User: The target is a bacterial glyoxalase/bleomycin resistance/extradiol dioxygenase family protein.

Target sequence: MQLNAYLTFNGSCEAAFTFYHSVLGGELAPFSRFGESPVAVGEEDKNRVMHVTLTFENNVLMGSDSMPGQPLTVGDNISLSLNIPQIMDMEKVFQRMAEGGTVTMPLQDTFWGARFGMLRDRFGVNWMFNCDLN

Starting minibinder: DEEEEEEEEFREFLIQLRQFMAKLEQAPHKKRKKLLKKAKKYFKKNKLKKKQRKAAKKLLRRLIKIYRDAGDDELAEIAKEILEIVEEQDN

Predicted complex (target, then binder):
Amino acid sequence: MQLNAYLTFNGSCEAAFTFYHSVLGGELAPFSRFGESPVAVGEEDKNRVMHVTLTFENNVLMGSDSMPGQPLTVGDNISLSLNIPQIMDMEKVFQRMAEGGTVTMPLQDTFWGARFGMLRDRFGVNWMFNCDLN
Amino acid sequence: DEEEEEEEEFREFLIQLRQFMAKLEQAPHKKRKKLLKKAKKYFKKNKLKKKQRKAAKKLLRRLIKIYRDAGDDELAEIAKEILEIVEEQDN
Repeated sequence: MQLNAYLTFNGSCEAAFTFYHSVLGGELAPFSRFGESPVAVGEEDKNRVMHVTLTFENNVLMGSDSMPGQPLTVGDNISLSLNIPQIMDMEKVFQRMAEGGTVTMPLQDTFWGARFGMLRDRFGVNWMFNCDLN
Repeated sequence: DEEEEEEEEFREFLIQLRQFMAKLEQAPHKKRKKLLKKAKKYFKKNKLKKKQRKAAKKLLRRLIKIYRDAGDDELAEIAKEILEIVEEQDN
């Protein structure tokens, strides 16, 4: 049994995954778009992302834009958590992910010897970051 | 304002307590001992504010019960030592 995160956006999926790739690295698969599907879509929807995958290290992150004409509600109740082993890498990723977003808990040393922080990125995705300090 | 800053500090401390519990649950036994010892060292060196002490004591009492019910007297004793350190800060 395997679990994968699947993120849905309201037109910003390409921008979001391009950004995540620039921050997290790995391999970004070609975007599959609604205009390439057998379903007819309007000009405004042809470039919306039907599916994308970003693979980085041992992680798989998937995403799409919502179906044409389908409303999307962005909540704050789900978070993605990253454990990053190198402190300098974690601080860089945190700073990059925070650009245009909101820091909901600034990076700080914890009482059990880690560095931890939380943010909501510019696309509305919630993230938690942890680096164990040795 | 000061009240908002104190509420934010308390909220962040509660988040740390929650993350600590998650780490203990996911860690193998050897790492649980190390995590508790790091928390002990931290609380010996750093005085908590009153609201933080109340929340930490509640968590530590739960950990003591969890570890004793599981027969883990070693982890229960470390959690008890941390509780005593936090209780001494009340003076």

Reply: Every structure and outcome here is predicted, and none comes from measurement.

User: What do Ile15Lys and Tyr42Ile do to the binder?

Reply: The calculation strongly disfavors this mutant and finds no reliable pose. In the parent sequence, Ile15 rests against target Met105 and Met118, and Tyr42 against target Phe111. A charged lysine probably suits those greasy methionines poorly, though either substitution could be responsible.

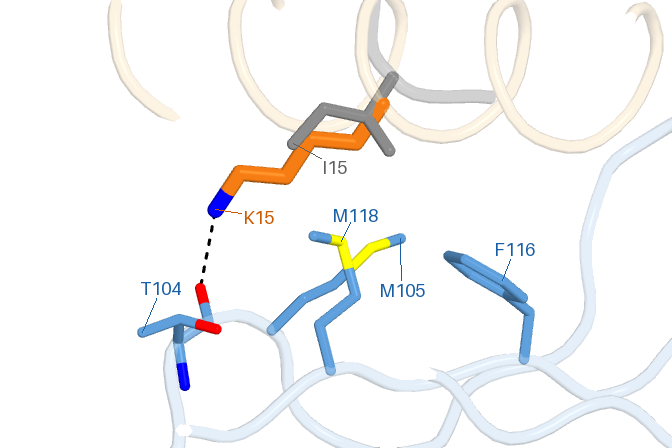
Ile15Lys is shown near target Met105 and Met118, with the old side chain gray, the new one orange and target residues blue. These views use one predicted model apiece and draw its polar contacts as dashes; the description keeps to bonds found in a majority of the models.

User: What about Glu12Ala, Phe20Leu and Leu35Ile?

Reply: They come out far behind in the prediction, with the binder's placement uncertain. Alanine cannot reproduce Glu12's hydrogen bond to target Gln108. Phe20 normally meets target Phe111 and Trp112, and Leu35 meets that tryptophan too, so reshaping them may loosen the fit.

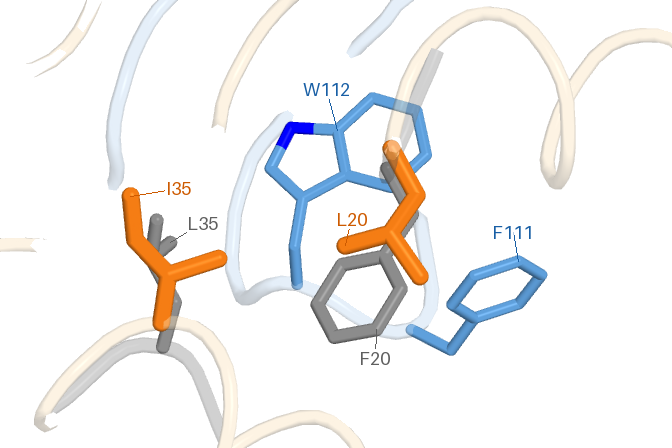
Phe20Leu and Leu35Ile appear beside target Phe111 and Trp112.

User: And Glu12Pro, Ala39Gly and Phe43Tyr?

Reply: This mutant is heavily disfavored, and no dependable complex emerges. Proline and glycine tend to destabilize helices, which could disturb the first helix near target Met105 and the second where Ala39 and Phe43 touch target Phe111.

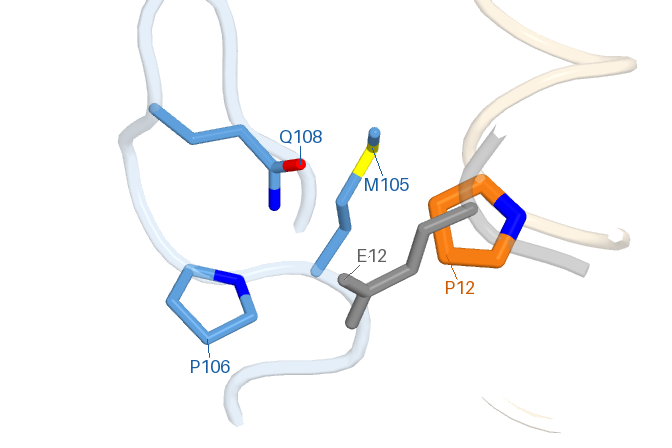
Glu12Pro is drawn with target Met105, Pro106 and Gln108.

User: How do Ile15Leu and Phe20Met fare?

Reply: They fall far behind, without a trustworthy pose. Both positions stay hydrophobic, suggesting that shape also matters against the target's methionines, its aromatic rings, or both.

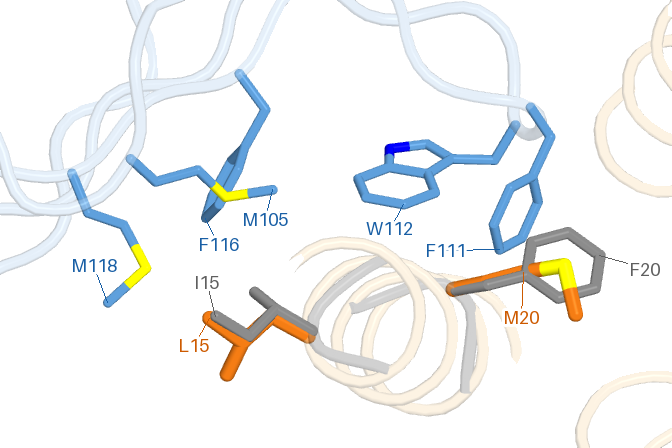
Ile15Leu and Phe20Met appear with target Met105, Phe111, Trp112 and Met118.

User: What happens with Phe13Tyr, Gln16Arg and Gln19Met?

Reply: The calculation strongly disfavors them and cannot place the binder confidently. The parent's Gln16 hydrogen-bonds to target Gln108 and the backbone of target Phe111, while Gln19 lies against target Trp112 and Phe116. A longer, charged arginine may not fit that arrangement.

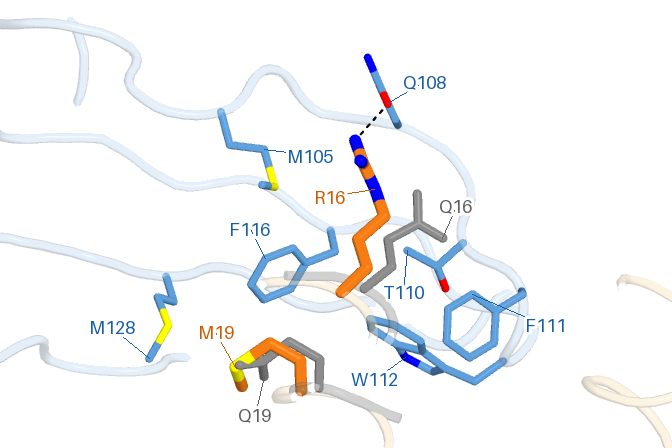
Gln16Arg and Gln19Met are shown with target Gln108, Phe111, Trp112 and Phe116.

User: What about Glu8Arg, Leu17Ile and Leu35Met?

Reply: This mutant comes out ahead and becomes the parent sequence. Ile17 keeps the contact with target Phe111, Met35 keeps that with target Trp112, and Arg8 has no stable partner on the target. Binder Lys23 gains contact with target Asn130, while Arg11 loses its hydrogen bond to the backbone of target Thr104. The fit around the rings may improve, but no substitution can be credited alone.

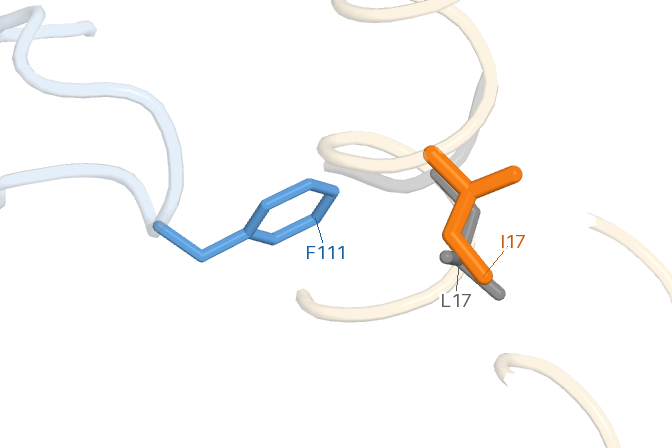
Leu17Ile appears beside target Phe111.

User: And Lys23Gln with Ile66Leu?

Reply: The calculation favors the pair, and both carry forward. Lys23 had a hydrogen bond to target Asn83; Gln23 instead hydrogen-bonds to target Trp112 and Asn130 while still lying against the tryptophan. Its amide, able to donate and accept hydrogen bonds, plausibly helps. Position 66 has no steady target contact, but could act through the binder's fold.

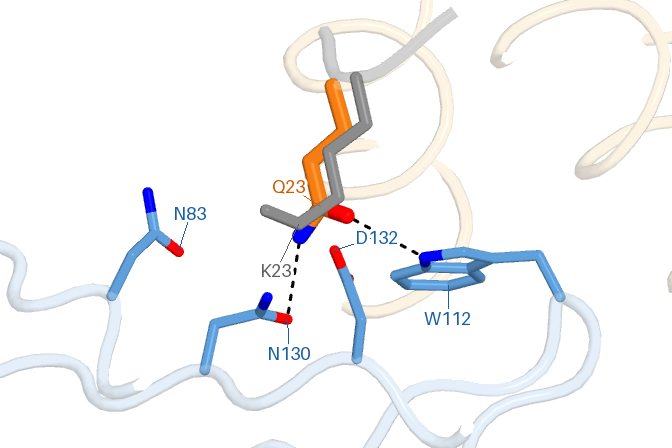
Lys23Gln is drawn with target Asn83, Trp112 and Asn130.

User: What do Ala22Ser, Tyr42His and Arg68Glu change?

Reply: The prediction is about level, so the parent sequence stays. His42 touches target Phe111 as tyrosine did, suggesting another ring can serve there. The other positions make no lasting target contact before or after.

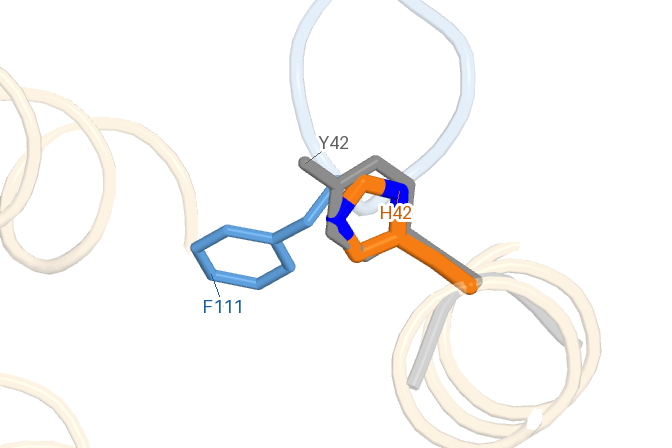
Tyr42His is shown beside target Phe111.

User: How about Gln16Ser, Gln19Phe and Phe20Met?

Reply: They come out far behind. Ser16, probably too short, loses the hydrogen bonds to target Gln108 and Phe111. Phe19 reaches target Asn130, but binder Gln23 loses its hydrogen bond to that residue, perhaps through crowding.

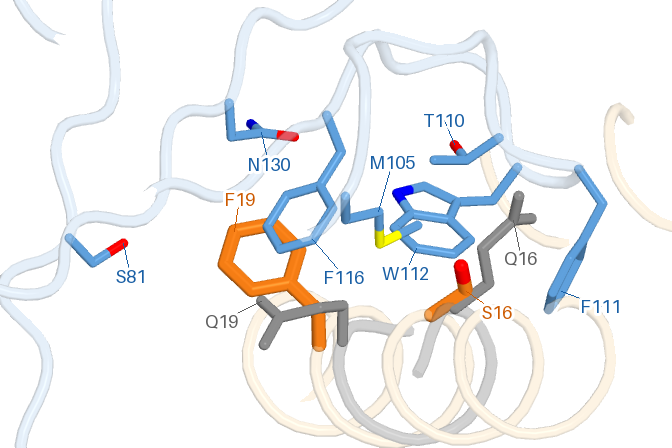
Gln16Ser and Gln19Phe appear with target Phe111, Trp112, Phe116 and Asn130.

User: And Ile17Met, Phe20Val and Ala39Ile?

Reply: These are strongly disfavored. All still touch target Phe111, Val20 still meets target Trp112, and Ile39 now reaches it too, so the contacts do not explain the drop.

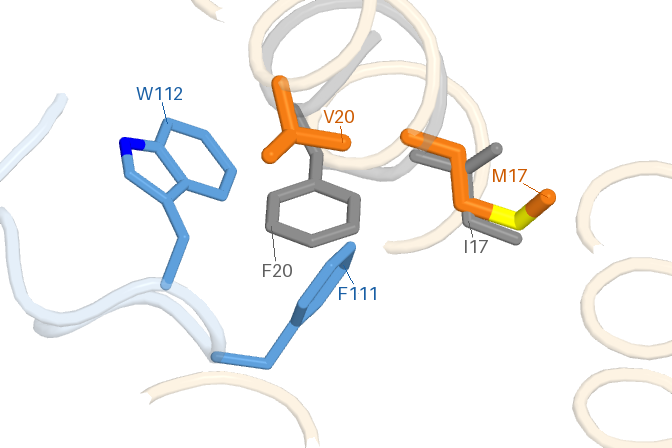
Phe20Val and Ile17Met are drawn beside target Phe111 and Trp112.

User: What follows from Arg11Tyr, Phe20His and Tyr42Asn?

Reply: The prediction puts this mutant far behind. Asn42 adds a hydrogen bond to the backbone of target Phe111, but binder positions 16, 17 and 20 stop packing against that residue. The new bond apparently cannot replace the hydrophobic enclosure.

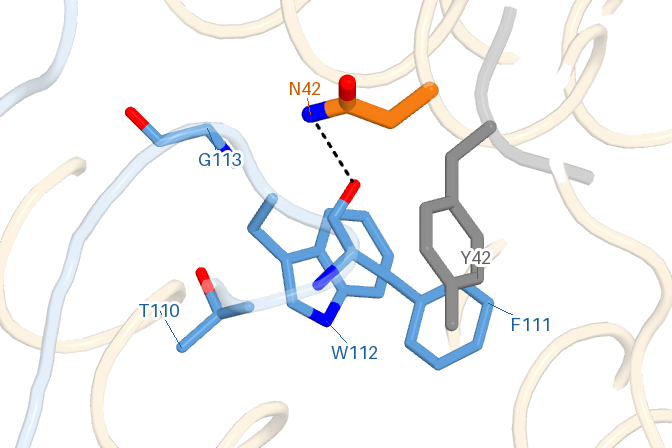
Tyr42Asn is shown with target Thr110, Phe111 and Trp112.

User: What about Gln19Met, Met35Leu and Leu59Phe?

Reply: The calculation disfavors them by a wide margin. Positions 19 and 35 keep their partners, and Phe59 makes no steady target contact. However, binder Gln16 loses its hydrogen bond to target Gln108, and Gln23 loses those to target Trp112 and Asn130. Altered packing may misalign these neighbors.

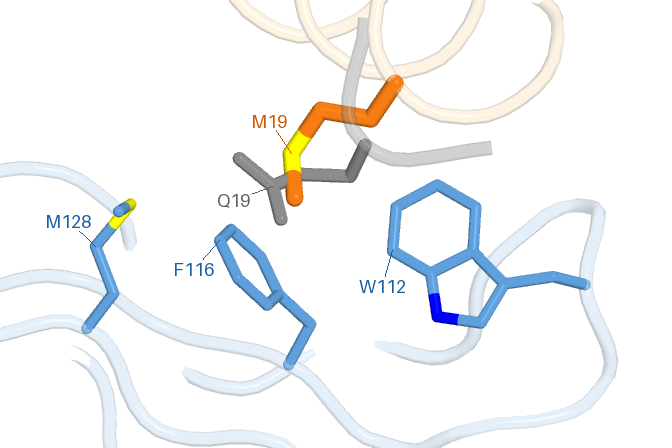
Gln19Met appears with target Trp112, Phe116 and Met128.

User: How do Phe20Glu, Gln23Asn and Lys38Arg do?

Reply: They land far behind, with no convincing pose. Glu20 puts a charge where phenylalanine met the target's rings, which is probably costly. The other substitutions change the reach of side chains that hydrogen-bond to the target, Lys38 doing so at the backbone of target Leu133.

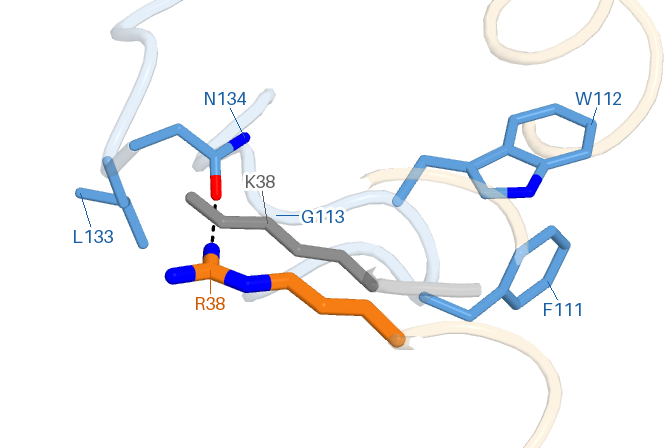
Lys38Arg is drawn with target Trp112 and Leu133.

User: And Ala56Met, Leu59Ala and Glu77Gln?

Reply: This mutant is favored and becomes the parent sequence. Met56 reaches from the third helix to target Phe111, which alanine did not. Leu59 only grazed that ring, and neither Ala59 nor Gln77 steadily touches the target. Methionine probably extends the pocket around the ring, perhaps using room freed at 59, though its effect is not isolated.

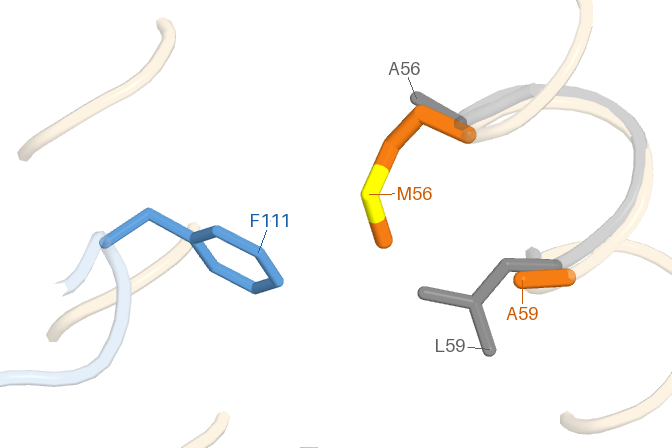
Ala56Met and Leu59Ala are shown beside target Phe111.

User: What happens with Gln16Glu, Gln19Tyr and Phe20Ile?

Reply: They come out far behind. Glu16 stays in contact but loses glutamine's hydrogen bonds, plausibly because a carboxylate cannot donate them. Tyr19 reaches target Asn130 while binder Gln23 loses its hold on target Trp112 and Asn130, echoing the mutant with Phe19.

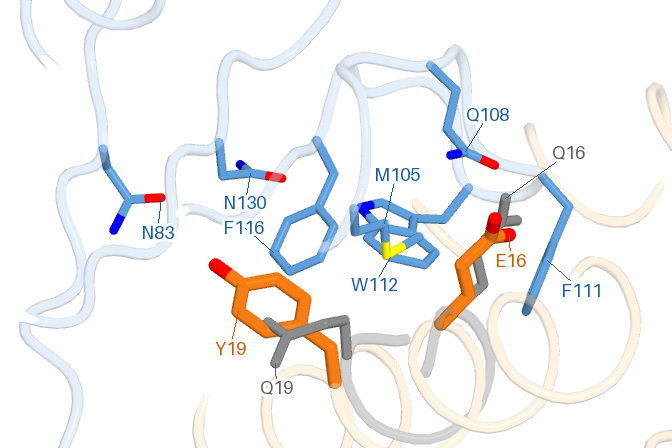
Gln16Glu and Gln19Tyr appear with target Gln108, Trp112 and Asn130.

User: How about Ile15Met, Phe20Tyr and Met56Leu?

Reply: The calculation disfavors this mutant. Tyr20 still meets target Phe111 and Trp112, but Met15 lacks the parent's contact with target Phe116, and Leu56 no longer reaches target Phe111. Either gap could contribute, as could the added hydroxyl.

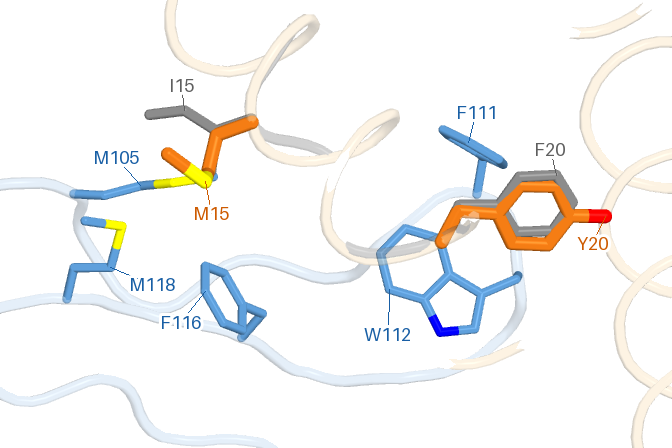
Ile15Met and Phe20Tyr are drawn with target Met105, Phe111, Trp112 and Phe116.

User: What do Glu12His, Phe13Tyr and Lys38Glu do?

Reply: They come out behind. His12 trades the hydrogen bond to target Gln108 for one to the backbone of target Thr104, and Tyr13 stays against target Phe111. Glu38 loses the backbone bond to target Leu133, probably for lack of a donor, and binder Gln16 loses its bond to target Phe111.

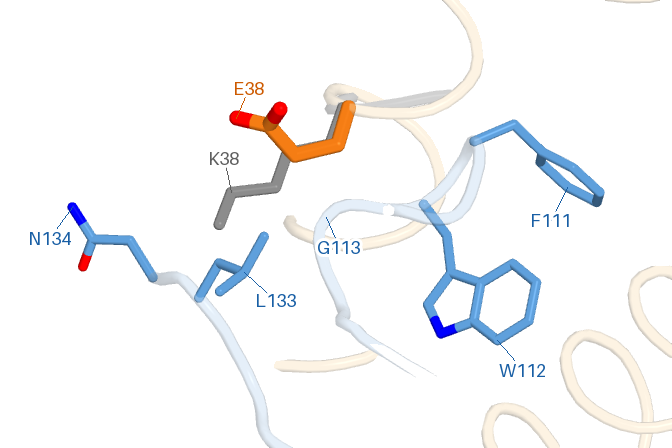
Lys38Glu is shown with target Trp112, Gly113 and Leu133.

User: And Gln16Glu, Met35Ile and Tyr42Arg?

Reply: This mutant is strongly disfavored. Glu16 keeps the backbone bond to target Phe111 but loses touch with target Gln108 and Trp112. Ile35 still meets the tryptophan, and Arg42 adds a hydrogen bond to the backbone of target Thr110, apparently without compensating.

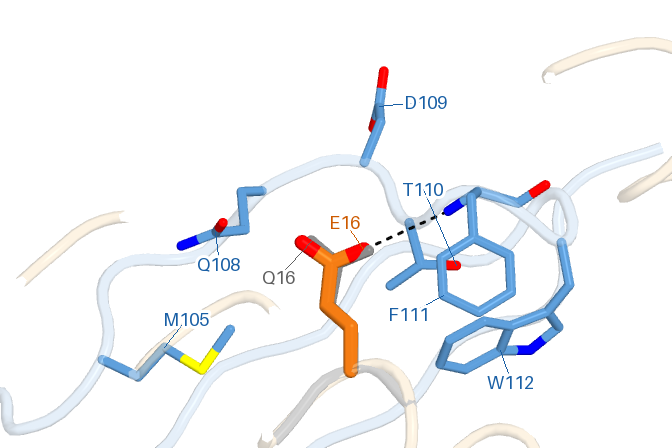
Gln16Glu appears with target Gln108, Thr110, Phe111 and Trp112.

User: Which design is best overall?

Reply: The one carrying Glu8Arg, Leu17Ile, Lys23Gln, Leu35Met, Ala56Met, Leu59Ala, Ile66Leu and Glu77Gln comes out far ahead of the start, with a confidently predicted interface.

Final sequence: DEEEEEEREFREFLIQIRQFMAQLEQAPHKKRKKMLKKAKKYFKKNKLKKKQRKAMKKALRRLIKLYRDAGDDELAQIAKEILEIVEEQDN

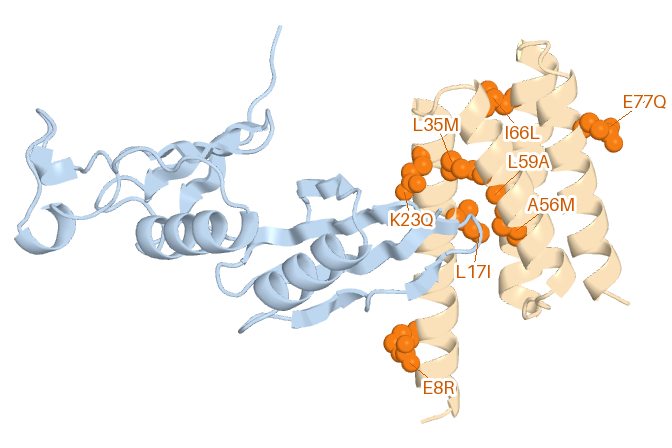
The final complex shows the target in pale blue and the binder in pale orange, with side chains that differ from the start as orange spheres.

User: What does this target want from a binder?

Reply: The predictions favor a hydrophobic cradle for the target's loop residues Phe111 and Trp112. Binder Phe13, Ile17, Ala39, Tyr42, Phe43 and Met56 surround the phenylalanine, Gln19 and Met35 flank the tryptophan, and Phe20 spans both. Nearby, the binder's branched Ile15 covers target Met105, Phe116 and Met118.

They also favor well-placed polar side chains: binder Glu12 and Gln16 bonding to target Gln108, Gln23 to target Trp112 and Asn130, and Gln16 and Lys38 to the target backbone.

Since substitutions always come in groups, the warnings are inferences. The predictions favor keeping phenylalanine at binder position 20 and glutamine at 16, and avoiding bulky hydrophobic residues at 19, a charge at 15, an acid at 38, and helix breakers along the interface.